Reading a nanobody interface on a putative esterase

The target is a putative esterase from the Terrabacteria group, possibly a single domain of it: MALIRCDFHSEALGMGTAMTVLLPERADSTIGLTGSVPAGDPPMLYLLHGLSDDDTIWPRRTSIERYVAPLGLAVVMPQAGRSFYADEANGNRYWTFLSAELPEVCRSFFRLSQRREDTFVAGLSMGGYGAVKWALRDPGRFAAAASLSGALDVARRRDHPTSPVDPAVWRTAFGDRQVPGSDDDTVALLERAGAGCR

The starting binder is a nanobody (VHH): QVQLVESGGGSVQAGGSLRLSCAASGSLFFLSDLGWYRQAPGKQRELVAAIFFLGFPNYADFVKGRFTISRDNAKNTVYLQMNSLKPEDTAVYYCKAMLILYVKGGKPLEYWGQGTQVTVSS

A model of the two together, with the target as the first chain:
């Protein structure tokens, strides 16, 4: 697989940022799926990092390359700081970056399938929360989402008895916003998806 | 939508080894949590081992390093290598797949195989 460090300007963030990308290499007959994916346009996974990490955690500390190599799957690993993948109340627009800008940047830089059936999102901890939130807020984009050890109930995570969110981190991301019942509440989003997103 | 077919069961003497295989159909195998469960006669089904997205394994305490779970994403297959088998390991072994989230329904989907018999004689 090709391993790419992509440094680029983000209009949503108003600054330079980076992402780590894995692309399938030349082996179209071994990468393509019969009748589901065009040759040369691989399926793709957005892979979201946790609170204490950046985009480099995945190639450095996990088996992601080995895991996806036989699938012919591209992997996009963006950098989102400690934002909870939100438009930060006292910081940068990481939700706008993730949900609107990043897909267009990836489309312009890489040949990736744009089919919903070929688009996935996953993440760890904060990234698991981000993955589920994105999939529920943009259900037309993804076939599936996965959360590894994600605290989906971020509203209760704030004051968790043994591992609460750092108040400074919370204030930067959400400020005084009412997260319960909002579009940042994945429990509420799941309930609304069952009731109204049919 | 997902089908699971177990193989590799059979009879073996105590101290022997078996390798169970579970072949999965379906497009979402790589995102699925996969596991092996067992059920002895008159007992409840219990977890033996699970393997998560990215290949992180989890084992029941009674395994004690005797069994190894692995996945092969190229073959859509999960394995259970069972070493140092004991008569108390005699059970029907079931493969399970759990899809974490289908965006369309927002609920995890759970699939089971038909089971494979493992018999360990003393």
């Amino acid at each position: 697989m090709a391993l790419i460090r992509c440094d680029f300007h983000s209009e949503a963030l108003g600054m330079g940022t980076a992402m780590t990308v894995l692309l399938p290499e030349r082996a179209d007959s071994t990468i393509g799926l019969t009748g589901s994916v065009p040759a040369g346009d691989p399926p793709m996974l957005y892979l979201l990092h946790g609170l204490s990490d950046d985009d480099t955690i995945w190639p450095r500390r996990t088996s992601i390359e080995r895991y996806v190599a036989p699938l012919g799957l591209a992997v996009v690993m963006p950098q989102a700081g400690r934002s909870f993948y939100a438009d930060e109340a006292n910081g940068n627009r990481y939700w706008t970056f993730l949900s609107a800008e990043l897909p267009e940047v990836c489309r312009s830089f890489f040949r990736l399938s744009q089919r919903r059936e070929d688009t996935f999102v996953a993440g760890l901890s904060m990234g698991g929360y981000g993955a589920v939130k994105w999939a529920l807020r943009d259900p037309g984009r993804f076939a599936a989402a996965a959360s590894l050890s994600g605290a989906l109930d971020v509203a209760r995570r704030r004051d968790h008895p043994t591992s609460p969110v750092d108040p400074a981190v919370w204030r930067t991301a959400f400020g005084d916003r009412q997260v319960p019942g909002s579009d940042d509440d994945t429990v509420a989003l799941l309930e609304r998806a069952g009731a109204g997103c049919r | 939508q997902v089908q699971l077919v177990e193989s590799g069961g059979g009879s073996v003497q105590a101290g022997g080894s078996l390798r169970l295989s579970c072949a999965a159909s379906g497009s979402l195998f790589f995102l699925s949590d996969l596991g092996w469960y067992r059920q002895a006669p008159g007992k409840q089904r219990e977890l033996v081992a699970a393997i998560f997205f990215l290949g992180f394994p989890n084992y029941a305490d009674f395994v004690k390093g005797r069994f190894t779970i692995s996945r092969d994403n190229a073959k859509n297959t999960v394995y259970l290598q069972m070493n140092s088998l004991k008569p108390e390991d005699t059970a029907v072994y079931y493969c399970k797949a759990m899809l974490i989230l289908y965006v369309k329904g927002g609920k995890p989907l759970e699939y089971w195989g038909q089971g494979t018999q493992v018999t360990v004689s003393s």

None of these binders has been made or assayed, so every structure and binding effect is a prediction. Numbering runs sequentially along each chain and follows no antibody scheme.

The site is mostly hydrophobic. On one side, target Tyr67 lies against binder Phe30 from CDR1 and Phe53 and Leu54 from CDR2, and forms hydrogen bonds with framework Arg71 and Asn73. Binder Leu28 and Leu31 cover target Phe120 and Ala144. In CDR3, Leu101 makes a backbone hydrogen bond with target Ala145 in a strand, while Val103 rests by target Pro139 and Phe142.

Each variant is built on the best design so far, called the parent, and compared with it. All replacements are in the binder.

What happens when the starting design takes L31Y, F53I, L54F and Y102D?

Result: Computed binding goes down sharply, and no reliable pose emerges. In the parent, Leu31 meets target Phe120, Phe53 meets target Leu47 and Tyr67, and Leu54 meets target Trp58. Reshaping all three may spoil the fit.

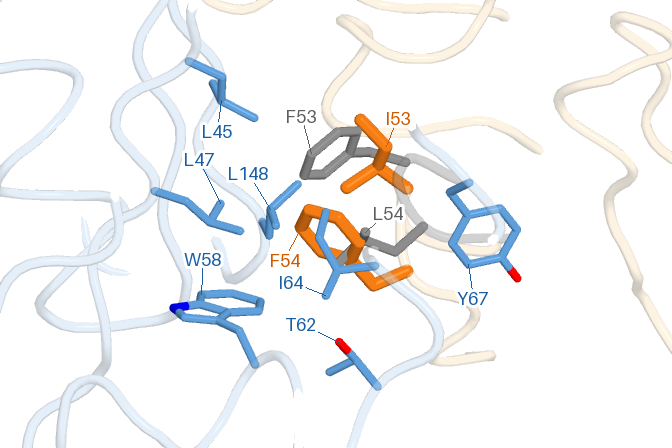
L54F and F53I near target Trp58 and Tyr67, with old side chains in gray, new ones in orange and target residues in blue. The close-ups each come from a single predicted structure, whose polar contacts are dashed; the text goes by what most predictions agree on, which may be fewer bonds.

How do F30W, F53I and L101M fare?

Result: The variant is predicted to bind worse. Trp30 keeps the contacts of Phe30 and adds target Leu45, but Ile53 loses target Leu47 and Ala122. Met101 keeps the backbone bond to target Ala145 without packing against it. Isoleucine may be too short to replace the ring at 53.

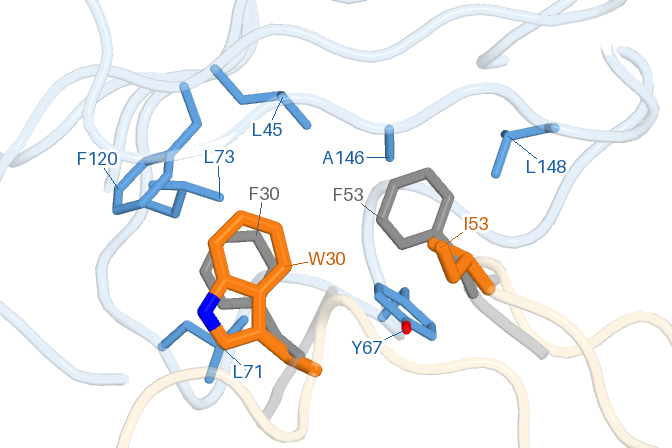
F30W and F53I near target Leu45, Tyr67 and Leu148.

What follows from L28Y, L54T, I100L and G106A?

Result: Predicted affinity decreases. Leu54 touches target Trp58, Ile64 and Tyr67, whereas the smaller, more polar Thr54 keeps only Trp58. The binder shifts, and its Phe30 and Phe53 also lose Tyr67. New contacts, including Tyr28 with target Ala143 and Leu100 with target Val132, apparently do not compensate.

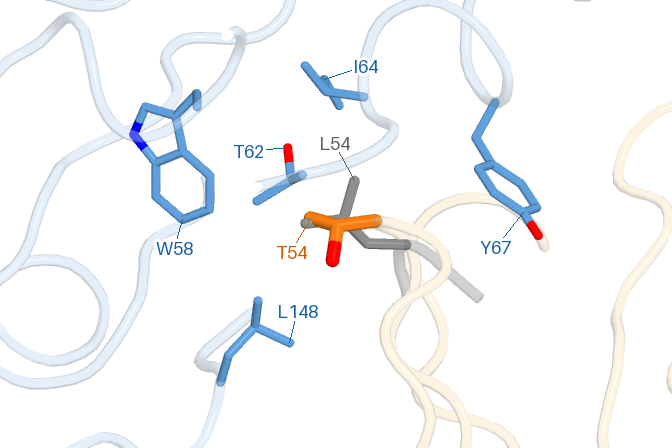
L54T beside target Trp58, Ile64 and Tyr67.

What about F53L, G55V, L101V and V103M?

Result: This variant comes out far behind in the prediction and cannot be placed with confidence. The parent's Leu101 and Val103 lie along target residues 142 to 145, and its Phe53 sits by target Tyr67. Every replacement is nonpolar, which suggests that shape matters as well as hydrophobicity.

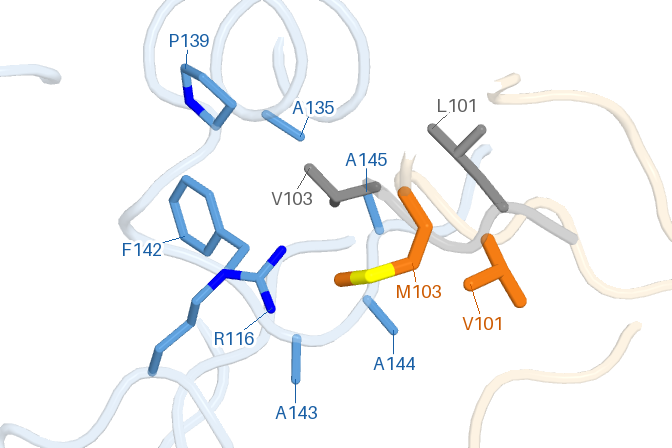
V103M and L101V near target Pro139, Phe142 and Ala145.

Where do F52A, I100M and K104D leave the design?

Result: Computed binding is about unchanged, and the parent stays. Ile100 only grazes the target strand, while the longer Met100 settles against target Ala146 and Ser147. Binder positions 52 and 104 remain marginal. The closer packing brings no clear net gain here.

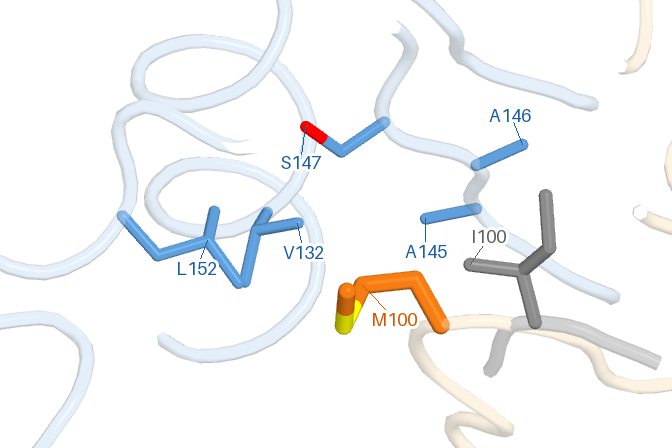
I100M beside target Ala146 and Ser147.

What is the effect of F53L, L54E, L101F and G106H?

Result: The set is computed to be strongly unfavorable, with no dependable pose. Glu54 would bring a charge to the place Leu54 fills among target Trp58, Ile64 and Tyr67, and Phe101 may crowd target Val132. The individual costs cannot be separated.

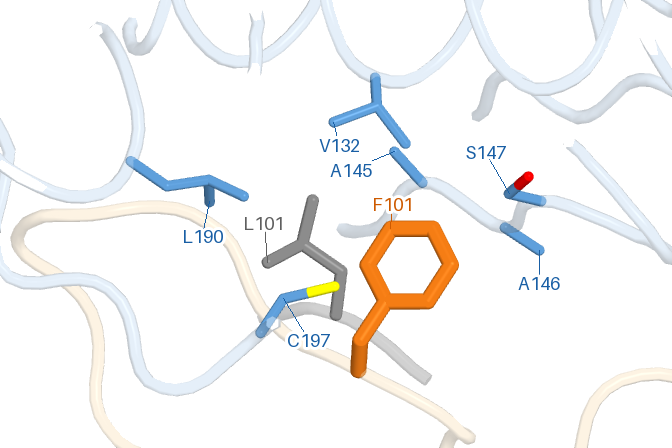
L101F near target Val132 and Ala145.

How does the design respond to L31F, F53Y, I100Y and K104R?

Result: Predicted affinity decreases steeply, and the pose is uncertain. The parent's Leu31 fits against target Phe120, Ala144 and Ala146, where a ring may be too bulky. Tyr53 would add a hydroxyl near nonpolar target Leu47 and Ala122, perhaps without a hydrogen-bond partner.

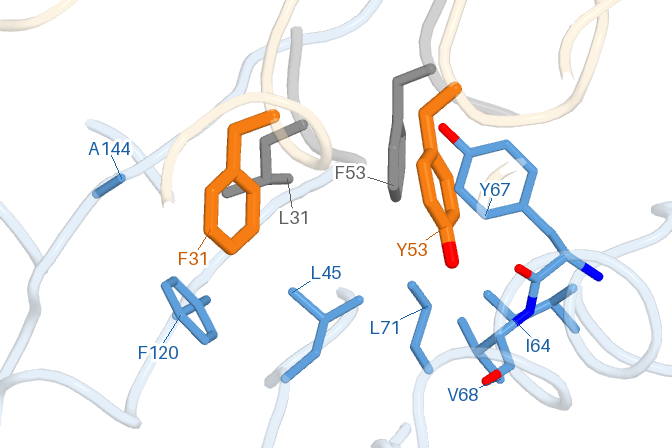
F53Y and L31F, laid onto the parent's pose, near target Tyr67 and Phe120.

What do F53L, G55R and L101Y do together?

Result: The variant is predicted to bind much worse and has no trustworthy placement. It removes the Phe53 ring from target Tyr67, puts a large charged residue where Gly55 skims that tyrosine, and enlarges Leu101 beside target Val132. Any of these could disturb the fit.

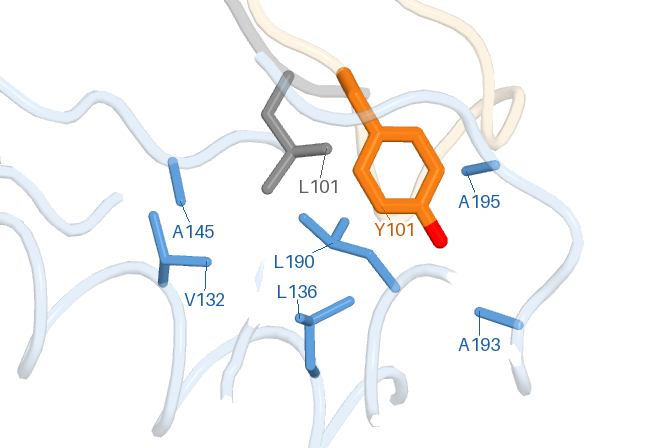
L101Y near target Val132, Leu136 and Ala145.

And L31D, I100T and K104N?

Result: Computed binding goes far down, leaving no reliable pose. Ile100 and Lys104 make only glancing contact in the parent, so the likeliest cause is Asp31. Burying its charge against target Phe120 and Ala144, which Leu31 covers, would mean shedding water with little in return.

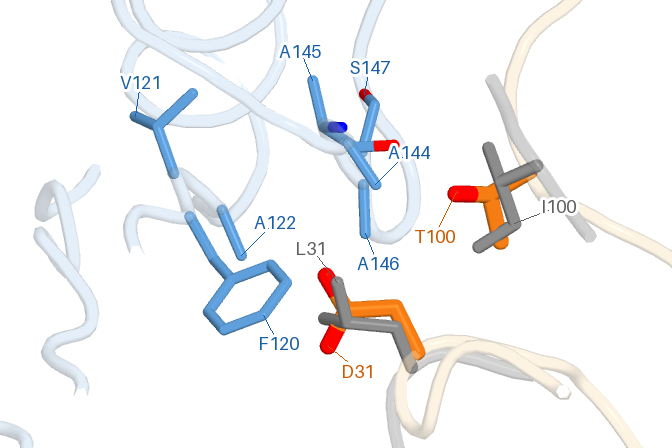
L31D and I100T, laid onto the parent's pose, near target Phe120 and Ala146.

How do F52W, Y102R and V103I compare with the parent?

Result: They come out behind in the prediction. Ile103 keeps the contacts of Val103, and position 102 stays peripheral. Trp52 reaches target Leu124, but the binder shifts, and its Phe30 and Leu54 stop packing against target Tyr67. That loss may outweigh the new contact.

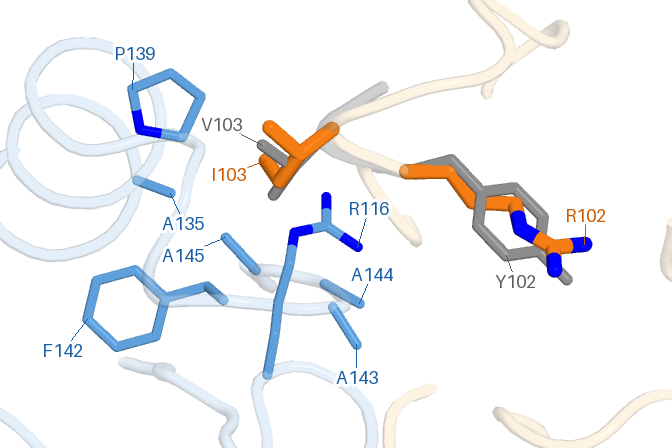
V103I and Y102R near target Pro139, Phe142 and Ala143.

What comes of F30N, L31I, F52L and Y102S?

Result: The combination is computed to be very unfavorable, and its pose is unresolved. The parent's Phe30 spans target Tyr67, Leu71, Leu73 and Phe120. A small, polar asparagine probably cannot fill that space, though the other replacements may contribute.

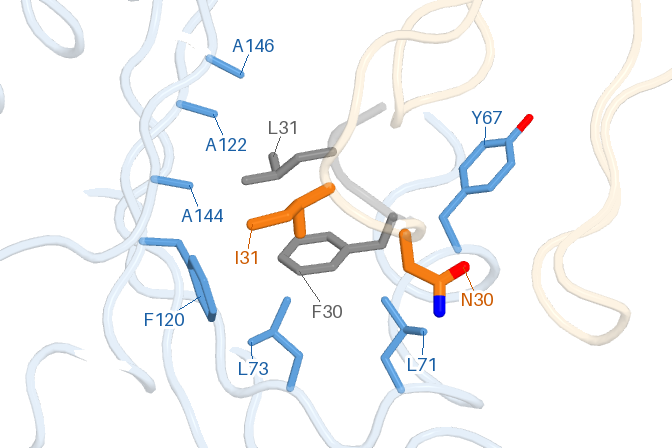
L31I and F30N near target Tyr67, Leu71 and Phe120.

What changes with F52Y, L54P and Y102S?

Result: Predicted affinity decreases. Pro54 retains the contacts of Leu54 with target Trp58, Ile64 and Tyr67, Tyr52 stays marginal, and Ser102 loses a faint touch on target Ala143. The pose shifts, but the contacts do not clearly explain the decline.

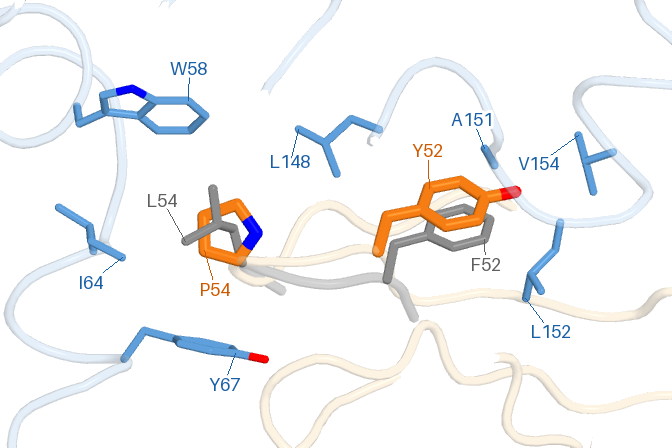
L54P and F52Y near target Trp58, Tyr67 and Leu148.

How do F52A, I100M and G106L fare?

Result: Computed binding goes up, and this variant becomes the parent. Met100 lies against target Ala146, Ser147 and Leu152, and Leu106 meets target Ala193, where Ile100 and Gly106 only brush the surface. Ala52 remains marginal. Broader CDR3 packing may help, although F52A and I100M give no gain when combined with K104D.

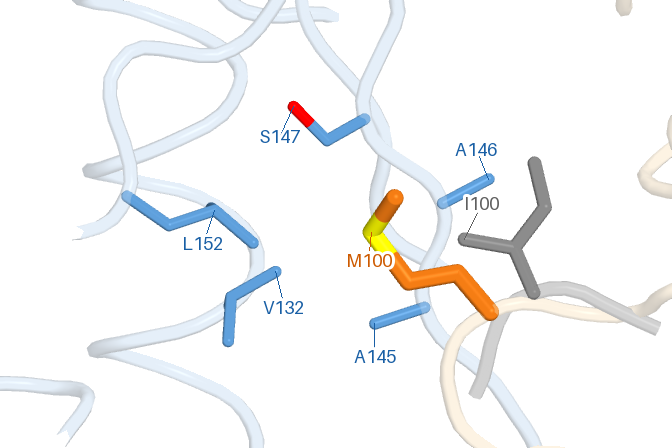
I100M beside target Ala146, Ser147 and Leu152.

What do F53L, L99A, L101F and L106V do to this parent?

Result: The variant is predicted to bind far worse, without a credible pose. In the parent, Leu99 touches target Ala144, and Leu101 touches target Leu136 and Ala145. Shrinking one and enlarging the other may unseat CDR3 while CDR2 loses its Phe53 ring.

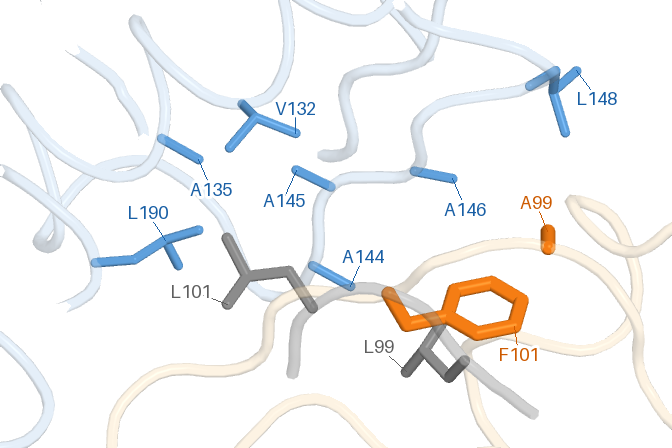
L101F and L99A near target Val132, Ala144 and Ala145.

What about M98N, M100P, K104G and L109A?

Result: The prediction is roughly level, so the parent is kept. Pro100 trades the contacts of Met100 for target Ala144, which binder Leu31 and Leu99 give up, and Leu101 gains target Leu190. Positions 98, 104 and 109 have little or no contact to lose, which may explain their tolerance.

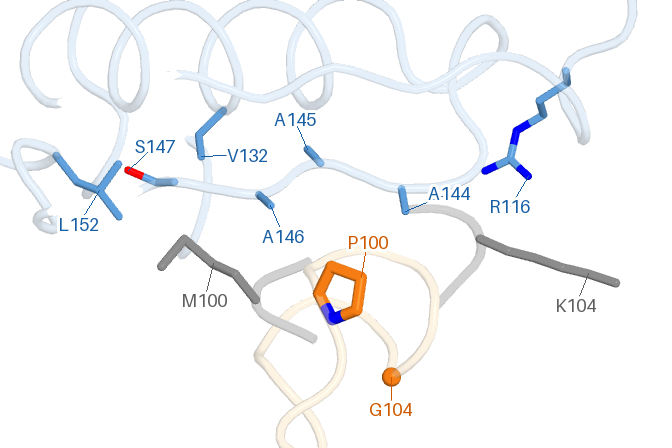
M100P and K104G near target Arg116, Ala144 and Ala146.

What happens with F30L, L54F, V103Q and K104T?

Result: Predicted affinity decreases greatly, and no pose is convincing. Phe30 and Leu54 both border target Tyr67 in the parent, and swapping their shapes may fit neither space. Gln103 also puts a polar group where valine lies against target Pro139 and Phe142.

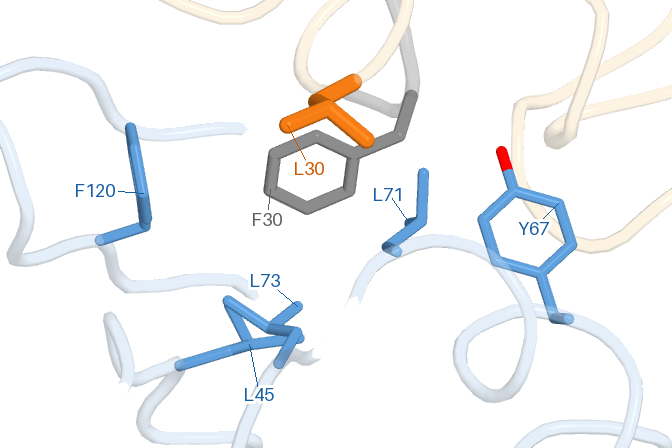
F30L, laid onto the parent's pose, near target Tyr67, Leu73 and Phe120.

Where do F30M, F53R, L101V and K104R lead?

Result: The variant comes out far behind in the prediction, with its placement in doubt. Arg53 is a plausible cause, bringing charge to where Phe53 meets target Leu47, Tyr67 and Ala122. The well-packed Phe30 and Leu101 change too, so the cost may be shared.

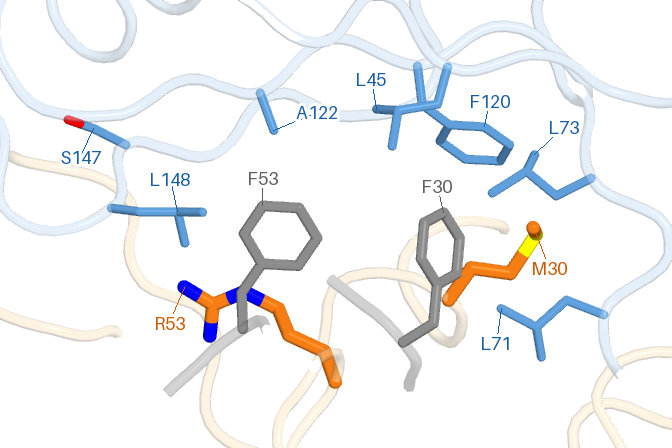
F30M and F53R near target Leu71, Phe120 and Ala122.

What is the effect of S32M, Y102R, G105E and L106G?

Result: The set is computed to be favorable and is carried forward. Positions 32 and 105 have no lasting target contact before or after, and Arg102 grazes target Ala143 as Tyr102 does. Returning to Gly106 loosens the contact with target Ala193, while binder Leu28 regains target Ala144. These contacts do not explain the gain, but they show that Leu106 is dispensable in this combination.

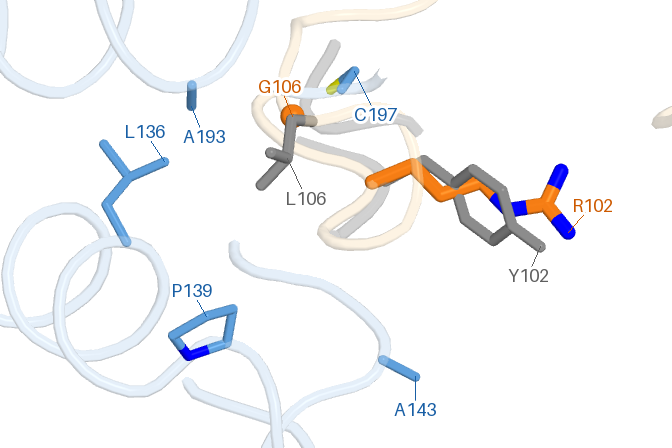
L106G and Y102R near target Ala143 and Ala193.

This variant is the best overall and is predicted to bind far better than the start. It carries S32M, F52A, I100M, Y102R and G105E: QVQLVESGGGSVQAGGSLRLSCAASGSLFFLMDLGWYRQAPGKQRELVAAIAFLGFPNYADFVKGRFTISRDNAKNTVYLQMNSLKPEDTAVYYCKAMLMLRVKEGKPLEYWGQGTQVTVSS

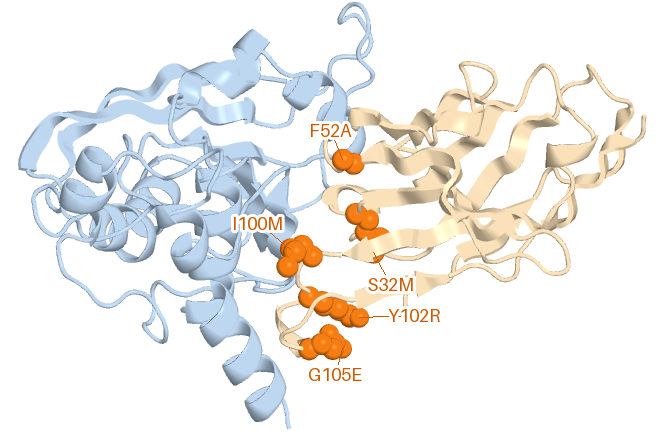
The final complex, with the target in pale blue, the binder in pale orange and side chains that differ from the start as orange spheres.

The predictions favor a binder that surrounds target Tyr67 with closely fitted nonpolar side chains: phenylalanine at 30 and 53 and leucine at 54, supported by hydrogen bonds from Arg71 and Asn73. They favor leucines at 28 and 31 over target Phe120 and Ala144. In CDR3, Leu101 and Val103 combine aliphatic packing with backbone hydrogen bonds to target Ala145 and Ala143. Every variant that alters this core falls behind, though always with several replacements at once, so the preference at each position is an inference.

The room for change lies around that core. Methionine at binder position 100 extends the packing, position 52 can be small, and the best design carries its new charges at the peripheral positions 102 and 105. The predictions argue against polar or charged side chains in the core, against extra bulk at 31, 54 or 101, and against pulling the binder off target Tyr67. Even an exchange of one hydrophobic core residue for another deserves caution.